# Antibody Fv variants against the STAS domain of a sulfate transporter

The site on the STAS domain of high affinity sulfate transporter 1 from Stylosanthes hamata posed a problem of mixed chemistry. Its helices and adjoining loops placed aliphatic side chains among acidic and basic ones, so a binder had to cover nonpolar surface while accommodating charges of both signs. All structures and binding outcomes described here came from prediction rather than measurement.

Target sequence: QYPKAAQIPGMLIIRVDSAIYFSNSNYIKERILRWLIDEGAQRTESELPEIQHLITEMSPVPDIDTSGIHAFEELYKTLQKREVQLILANPGPVVIEKLHASKLTELIGEDKIFLTVADAVATY

Starting Fv: VH: QITLKESGPTLVKPTQTLTLTCTFSGFSLSISEVRVSWIRQPPGKALEWLALINLGGQNINNPSLKSRLTVTKDTSKNQVVLTMTNMDPVDTATYYCARVLRIAGIMYWGQGTLVTVSS VL: DIQMTQSPSSLSTSVGDRVTITCRASQGIYYYLAWYQQKPGKAPKLLIYEASSLRSGVASRFSGSGSGTDFTFTISSLQPEDVATYFCQQDDSFPWTFGQGTKLEIK

A model of the two together, with the target as the first chain:
Amino acid sequence: QYPKAAQIPGMLIIRVDSAIYFSNSNYIKERILRWLIDEGAQRTESELPEIQHLITEMSPVPDIDTSGIHAFEELYKTLQKREVQLILANPGPVVIEKLHASKLTELIGEDKIFLTVADAVATY
Amino acid sequence: QITLKESGPTLVKPTQTLTLTCTFSGFSLSISEVRVSWIRQPPGKALEWLALINLGGQNINNPSLKSRLTVTKDTSKNQVVLTMTNMDPVDTATYYCARVLRIAGIMYWGQGTLVTVSS
Amino acid sequence: DIQMTQSPSSLSTSVGDRVTITCRASQGIYYYLAWYQQKPGKAPKLLIYEASSLRSGVASRFSGSGSGTDFTFTISSLQPEDVATYFCQQDDSFPWTFGQGTKLEIK
């Protein structure tokens, strides 16, 4: 989990710090959404820009299964309805291979997957 | 502290065009991208969503009223303006403007202004 | 258009009682549902968004649950200041639509 959201205007960076399997995929998705909701409301109360990009930092994620992929597909669709862009940063080699095999990278866009958080921040 | 206030005529004759202005205090439209919605409530009846002006200025109007509604932002005056053509007595209602958060919904409402359509 | 049907249309009960209001959508809206409180002469006040998320500053006696088409709003222990009309609203699809409201009174 990302312990403190970075205070970058329009962005929220969340670190996922476990493998994403059937047993925890819904919990991880719901926790990301809850964090996004709470941080978005807090920024609005502080007169900061609403979050437009959610960056999930994935270097701590050693693996992901089909349930995890589905959870991220649901996350993407939810965010799309809310005009928030999903960005993946620094997925490890096992994770990136599984993302490509599942076609999730086609759904969210290859240009939304970055080697580092810094590259993602610089782009947006 | 973010506040919104509706202003405009309280009495309009049938067939006339209604123009309502939503004025923001506590932040600047020129600095922040915001989503603004207009909602109305006929006396004693349910709320009816009229329109949303989205980030970047895209308008989404209730299809039942689409050709009658125009919503514009005027960032220099810190205002959002609703124009509604061909008013009818059934359009008598309290009109609200509201700031809509991307994730949390219709968070900040104006106090509302009653518009009566009568000859 | 997605129709939102609330039940009951009115309710009179006692301080301390549990209050339950239901809202049914005419088609699936996942969890994209909000609950509002409106007192006479005032604008609606958002209490709950995304079916179950309590707005910051709203008392913990208020809660929401449900997904899909069937949603429930609960006041665990009614207080005098809770006298109001309560509305549900879906924001899954345009046009956004509201329930007809539930008028809550204390007998």
């Amino acid at each position: 989990q990302y312990p403190k959201a970075a205070q970058i205007p329009g962005m929220l960076i969340i670190r996922v710090d476990s493998a994403i399997y059937f047993s925890n995929s819904n919990y991880i998705k719901e926790r990301i959404l809850r964090w996004l909701i709470d941080e978005g409301a807090q920024r609005t109360e502080s007169e900061l820009p609403e979050i437009q990009h959610l960056i999930t930092e994935m270097s701590p994620v050693p693996d992901i299964d089909t349930s995890g992929i589905h959870a991220f597909e649901e996350l993407y669709k939810t965010l799309q309805k809310r005009e928030v862009q999903l960005i993946l940063a620094n997925p490890g080699p096992v994770v990136i291979e599984k993302l490509h095999a599942s076609k999730l990278t086609e759904l969210i866009g290859e240009d939304k997957i970055f080697l580092t958080v810094a590259d993602a921040v610089a782009t947006y | 502290q973010i506040t919104l206030k509706e202003s405009g005529p309280t009495l309009v004759k049938p067939t006339q065009t209604l123009t309502l202005t939503c004025t923001f205090s506590g932040f600047s439209l020129s600095i922040s991208e915001v989503r603004v919605s207009w909602i109305r409530q006929p006396p004693g009846k349910a709320l009816e969503w009229l329109a949303l002006i989205n980030l970047g200025g895209q308008n989404i109007n209730n299809p039942s009223l689409k050709s009658r509604l125009t919503v514009t932002k005027d960032t220099s005056k810190n205002q959002v303006v609703l124009t509604m053509t061909n008013m009818d007595p059934v359009d008598t209602a309290t009109y609200y403007c509201a700031r809509v958060l991307r994730i949390a919904g219709i968070m900040y409402w104006g106090q509302g202004t009653l518009v009566t359509v009568s000859s | 258009d997605i129709q939102m049907t609330q039940s009951p249309s009115s309710l009179s009960t006692s301080v301390g009682d549990r209050v339950t209001i239901t809202c049914r959508a005419s088609q699936g809206i996942y969890y994209y549902l909000a609950w509002y409180q409106q007192k006479p002469g005032k604008a609606p006040k958002l209490l709950i968004y995304e079916a179950s998320s309590l707005r910051s500053g709203v008392a913990s006696r208020f809660s929401g649950s449900g997904s899909g088409t069937d949603f429930t709003f609960t006041i665990s222990s009614l207080q005098p200041e809770d006298v109001a009309t309560y509305f549900c609203q879906q924001d899954d699809s345009f046009p956004w639509t509201f329930g007809q409201g539930t008028k809550l009174e204390i007998k």

Binder residues carry the prefix H: (heavy chain) or L: (light chain), and unprefixed residues belong to the target. Numbering is sequential along each chain and follows no antibody scheme.

## Variant 1

The predicted affinity conferred by H:L55Y, H:I103V, L:Y32L and L:S52T roughly equalled that of the starting design, which remained the running best. Originally, H:I103 in CDR-H3 lay against L36 and I37, while L:Y32 in CDR-L1 hydrogen-bonded to T78 and contacted R82. The variant could not be placed reliably on the target, so the fate of these contacts was unknown.

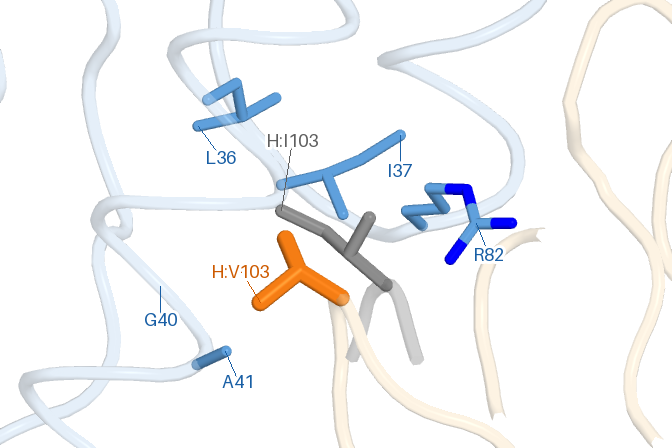
H:I103V near L36, I37 and R82, with the old side chain in gray, the new one in orange and target residues in blue. Each close-up shows one of several predicted models, with close polar atoms joined by dashes; the text counts only contacts that most of the models share.

## Variant 2

The complex with the binder bearing H:I103M and L:Y32S was predicted to be far tighter than with the running best, and both mutations were carried forward. Methionine retained the contacts with L36 and I37 and also reached R82. Serine gave up the hydrogen bond to T78 and only grazed R82, and H:N54 lost its bond to E83. A flexible side chain may have fitted better, or removing tyrosine may have eased an awkward fit, but these effects were not separated.

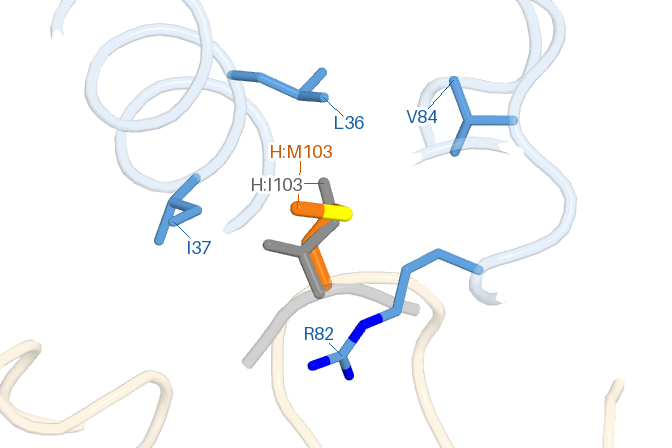
H:I103M beside target residues L36, I37, R82 and V84.

## Variant 3

The L:Y31N variant was modelled to bind about as tightly as the running best and was not retained. This CDR-L1 position exchanged packing against E30 for a hydrogen bond to it, apparently an even trade.

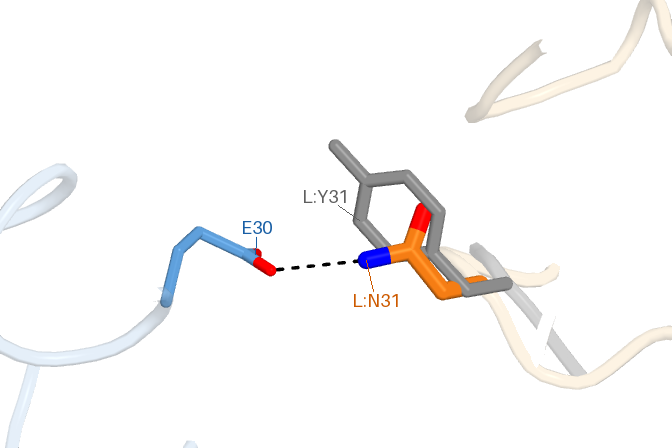
L:Y31N next to target residue E30.

## Variant 4

If tested, H:L55N with L:S56I would be expected to come out level with the running best, so neither was kept. In CDR-H2, asparagine preserved the backbone hydrogen bond to E83 but lost leucine's packing there. In CDR-L2, isoleucine lost serine's hydrogen bond to E45 while resting against both Q42 and E45. Gains and losses may have cancelled.

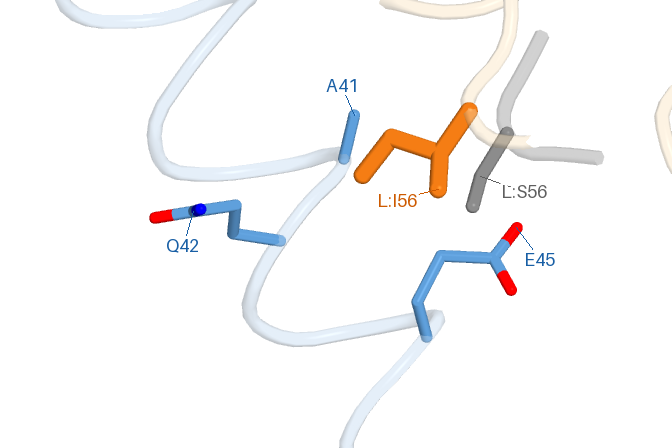
L:S56I with A41, Q42 and E45.

## Variant 5

The computed affinity with H:L101Y, L:Y31K, L:Y49I and L:D92Q approximately matched that of the running best, which stood. Tyrosine covered T44 and E50 as leucine had. L:K31 approached the like charge of R34, framework residue L:I49 kept I37 but lost A41, and a backbone hydrogen bond replaced the salt bridge from L:D92 to K81. New contacts elsewhere, including H:R35 against R82, may have compensated.

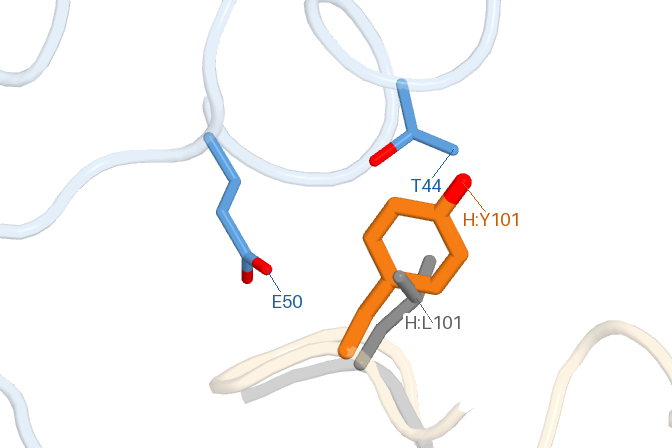
H:L101Y beside T44 and E50.

## Variant 6

With H:N54G, H:L55Y, H:M103V and L:Y31F, the modelled complex was about as tight as with the running best, and the set was dropped. Glycine relinquished most contact with E83, whereas H:Y55 added a hydrogen bond to E50. Valine held L36 and I37 but touched G40 instead of R82, and L:F31 stayed against E30. In this combination, methionine was evidently replaceable by a smaller hydrophobic residue.

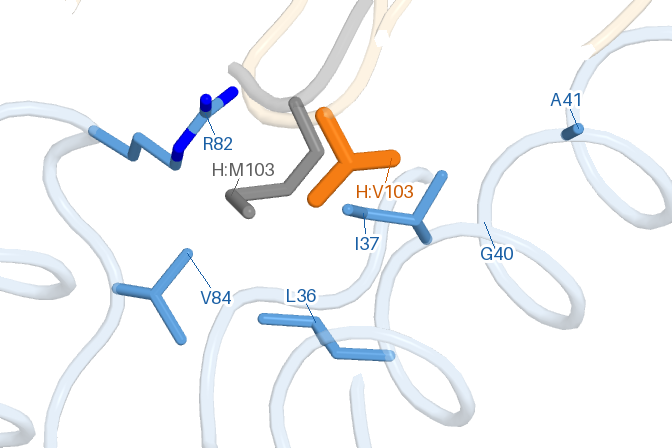
H:M103V among L36, I37, G40 and R82.

## Variant 7

The variant carrying H:L101K and L:D92Q was predicted to bind about as tightly as the running best and was set aside. Lysine still lay along T44 and E50, presumably through its aliphatic stem. In CDR-L3, glutamine traded the K81 salt bridge for a hydrogen bond to T78, again suggesting that this ion pair was dispensable.

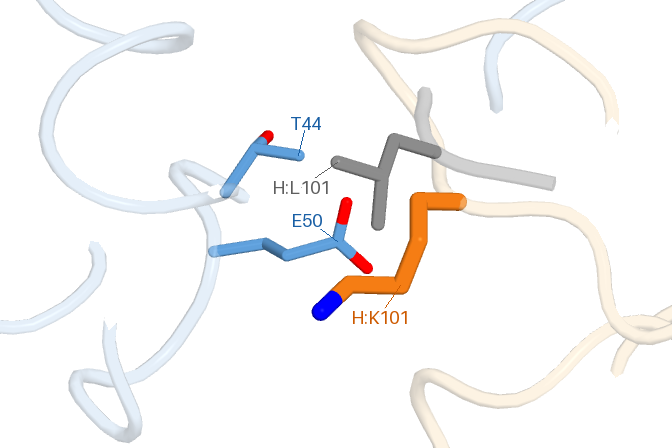
H:L101K with T44 and E50.

## Variant 8

In a test, H:L101A would be expected to finish slightly ahead of the running best, and it was adopted. The shortened CDR-H3 side chain kept T44 but no longer reached E50. Elsewhere, H:N54 regained its hydrogen bond to E83 and H:M103 met G40, while H:R99 lost a salt bridge to E50. The local contacts did not explain the small gain.

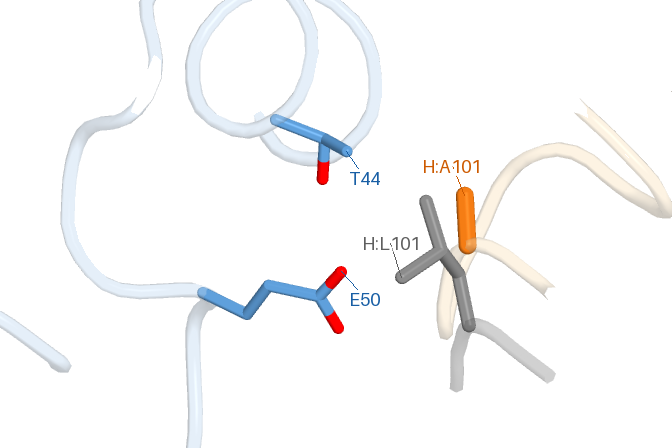
H:L101A near T44 and E50.

## Variant 9

The predicted affinity conferred by H:N54G, L:Y31F, L:S32F and L:S52T exceeded that of the running best, and all four were carried forward. Whereas L:Y31 had hydrogen-bonded to E30, phenylalanine lay against L33, R34 and I37. L:F32 covered T78 and R82, where serine had made little contact, and L:T52 formed a hydrogen bond to R34. Glycine surrendered the bond from H:N54 to E83.

Burial of helical surface by the two rings was a plausible cause. However, L:F31 had remained at E30 in variant 6, so its placement seemed to depend on its neighbours, and no mutation could be credited alone.

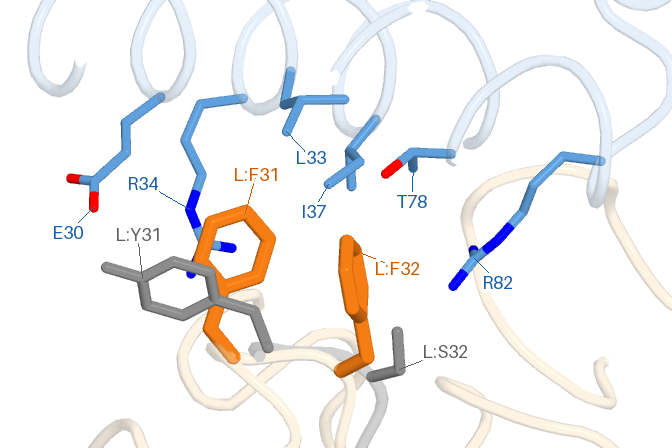
L:Y31F and L:S32F with E30, L33, R34, I37, T78 and R82.

## Variant 10

The complex formed with the H:A101L binder was computed to be essentially as tight as with the running best, so alanine stayed. Leucine restored packing against E50, which alanine had scarcely reached, but H:A104 and H:M107 withdrew from A41, possibly offsetting the gain.

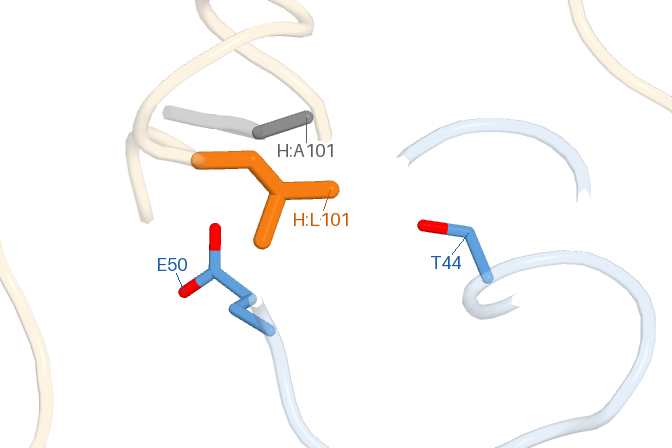
H:A101L beside T44 and E50.

## Variant 11

The L:Y30Q variant was predicted to bind about as tightly as the running best and was not kept. Tyrosine had contacted and hydrogen-bonded to E30, whereas glutamine merely brushed K29 and T78. The bond from this CDR-L1 position therefore seemed to contribute little net stability, as is common when water competes for the same groups.

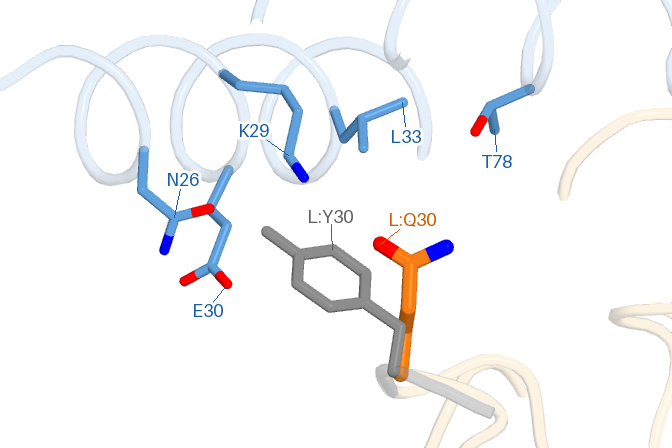
L:Y30Q near K29, E30 and T78.

## Variant 12

If tested, H:A101L with H:A104I would be expected to come out ahead of the running best, and the pair was adopted. Leucine settled against T44 and E50, and isoleucine maintained alanine's contact with A41 using a larger nonpolar side chain, although H:M107 lost contacts nearby. Because H:A101L alone had been neutral on the same background, the gain pointed to H:A104I, either by itself or in concert with the leucine.

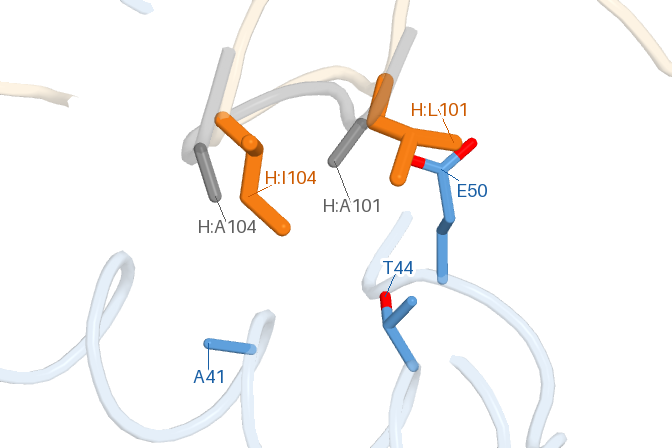
H:A104I and H:A101L with A41, T44 and E50.

## Variant 13

The modelled affinity conferred by H:L101N, H:M103D, L:Y30R and L:E50D fell far below that of the running best, and the set was rejected. H:D103 put a carboxylate against I37 and abandoned L36 and R82. Shortening L:E50 removed its salt bridge to R82, and L:R30 approached the like charge of K29 despite bonding to T78. H:N101 exchanged packing for a hydrogen bond to T44. Charge on nonpolar surface and a weaker hold on R82 were likely costs, although neither was isolated.

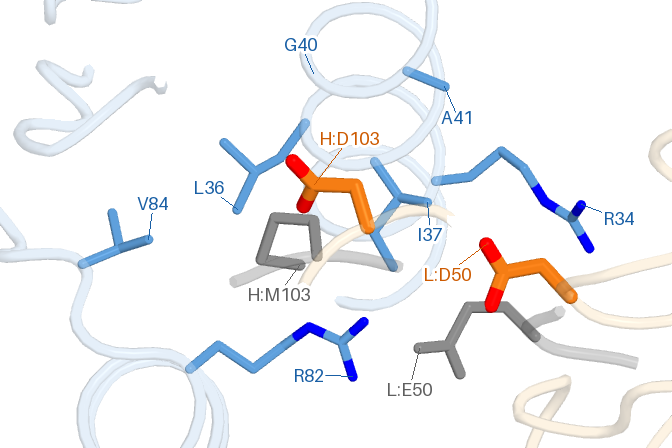
H:M103D and L:E50D among R34, L36, I37, G40 and R82.

## Variant 14

The complex with the binder bearing L:Y30S, L:S53V, L:D91N and L:D92A was predicted to be looser than with the running best, which was retained. L:S30 gained a hydrogen bond to E30, but valine could not reproduce the bond from L:S53 to R34, and L:N91 offered R82 a neutral hydrogen bond in place of a salt bridge. L:A92 preserved the backbone bond to K81, leaving the changes at the two target arginines as the likelier causes.

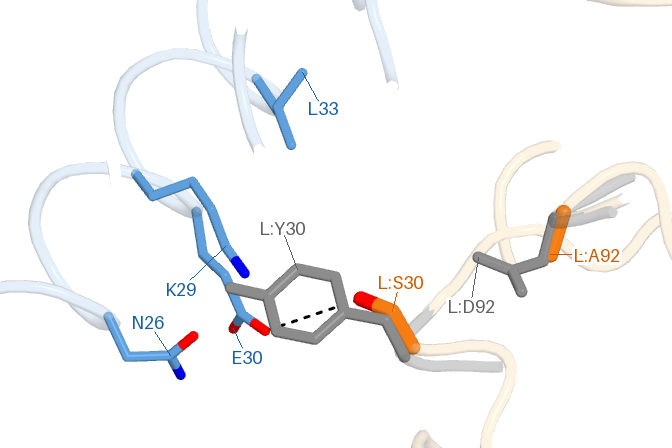
L:Y30S and L:D92A, shown with N26, K29, E30 and L33.

## Variant 15

The L:Y30L variant was computed to bind slightly more tightly than the running best and replaced it. On this background tyrosine only skimmed K29, whereas leucine rested against E30, perhaps along its methylene groups. H:R102 meanwhile lost its packing against R82.

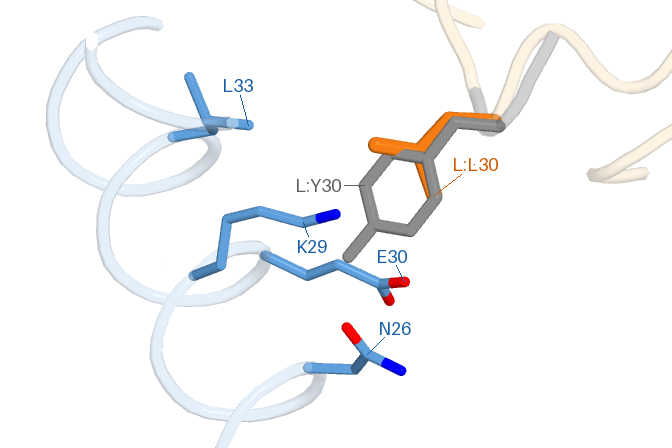
L:Y30L near N26, K29, E30 and L33.

## Variant 16

If tested, the combination of H:Q58K, L:L30Y, L:F31R and L:F32Y would be expected to fall far behind the running best, so it was discarded. L:R31 formed a salt bridge with E30 but vacated L33, R34 and I37, and H:K58 lost glutamine's contact with E83. L:Y30 bonded to E30, while L:Y32 bonded to T78 and shifted from R82 to K81. The added polar interactions apparently failed to repay the lost packing.

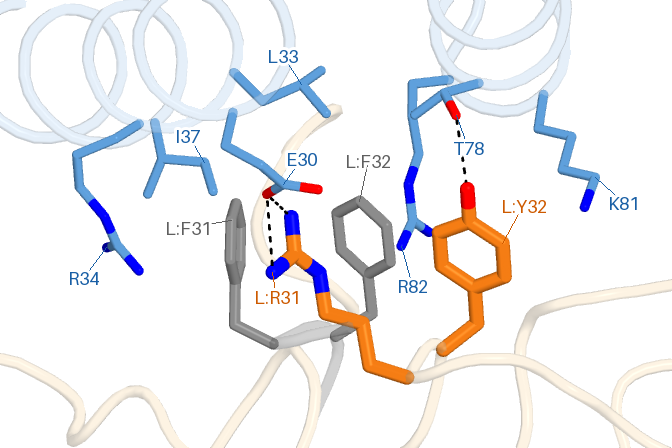
L:F32Y and L:F31R with E30, L33, R34, I37, T78, K81 and R82.

## Variant 17

The predicted affinity conferred by H:G54N trailed that of the running best, and glycine was kept. Asparagine pressed against E83, which glycine had hardly touched, while H:L101 lost T44 and other CDR-H3 residues gained contacts. These changes did not readily explain the decline. Glycine may have allowed a more favorable CDR-H2 backbone conformation.

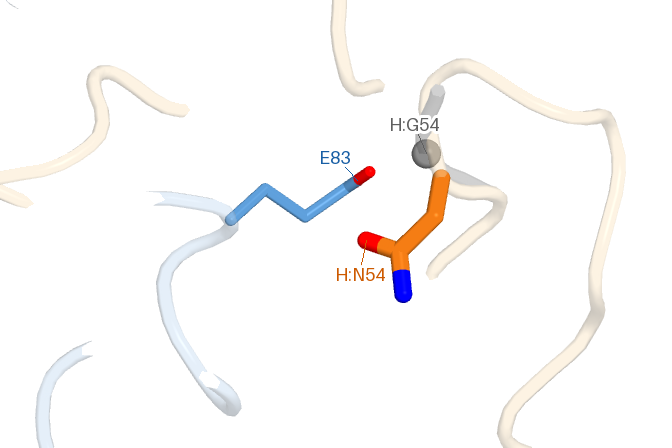
H:G54N beside target residue E83.

## Overall best design

Variant 15 was the best design, with a confidently modelled interface and predicted binding far better than at the start. It carried H:N54G, H:I103M, H:A104I, L:Y30L, L:Y31F, L:Y32F and L:S52T.

Final Fv: VH: QITLKESGPTLVKPTQTLTLTCTFSGFSLSISEVRVSWIRQPPGKALEWLALIGLGGQNINNPSLKSRLTVTKDTSKNQVVLTMTNMDPVDTATYYCARVLRMIGIMYWGQGTLVTVSS VL: DIQMTQSPSSLSTSVGDRVTITCRASQGILFFLAWYQQKPGKAPKLLIYEATSLRSGVASRFSGSGSGTDFTFTISSLQPEDVATYFCQQDDSFPWTFGQGTKLEIK

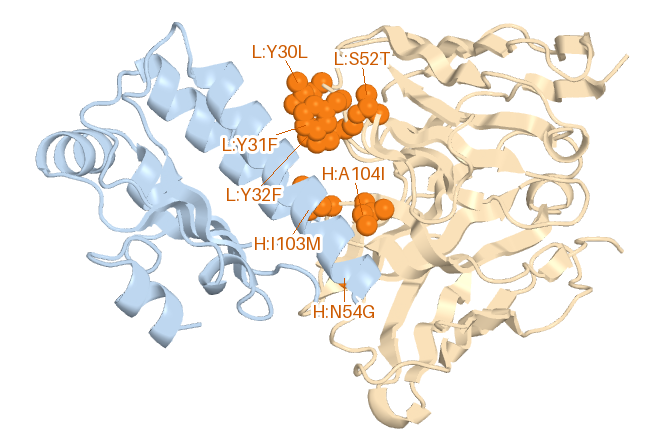
The whole final complex, with the target in pale blue, the binder in pale orange and side chains that differ from the start as orange spheres.

## What the target favored

The predictions favored nonpolar coverage of the helices: H:M103 over L36, I37 and R82, H:I104 over A41 and T44, L:F31 over L33, R34 and I37, and L:F32 over T78 and R82. Around these, the preferred design paired R82 with the acids L:E50 and L:D91 and gave R34 a hydrogen-bond partner in L:S53. H:R102 and H:R35 engaged the loops around E50 and E83, but were never varied. Single mutations supported H:G54 and, slightly, L:L30, whereas the positions of H:L101 and L:D92 tolerated other chemistry.

The predictions disfavored asparagine in place of H:G54, along with combinations that put charge in place of H:M103 or L:F31 or removed a salt bridge to R82. Although those combinations left individual costs unresolved, they argued against giving up nonpolar packing for additional polar bonds to E30 or T78.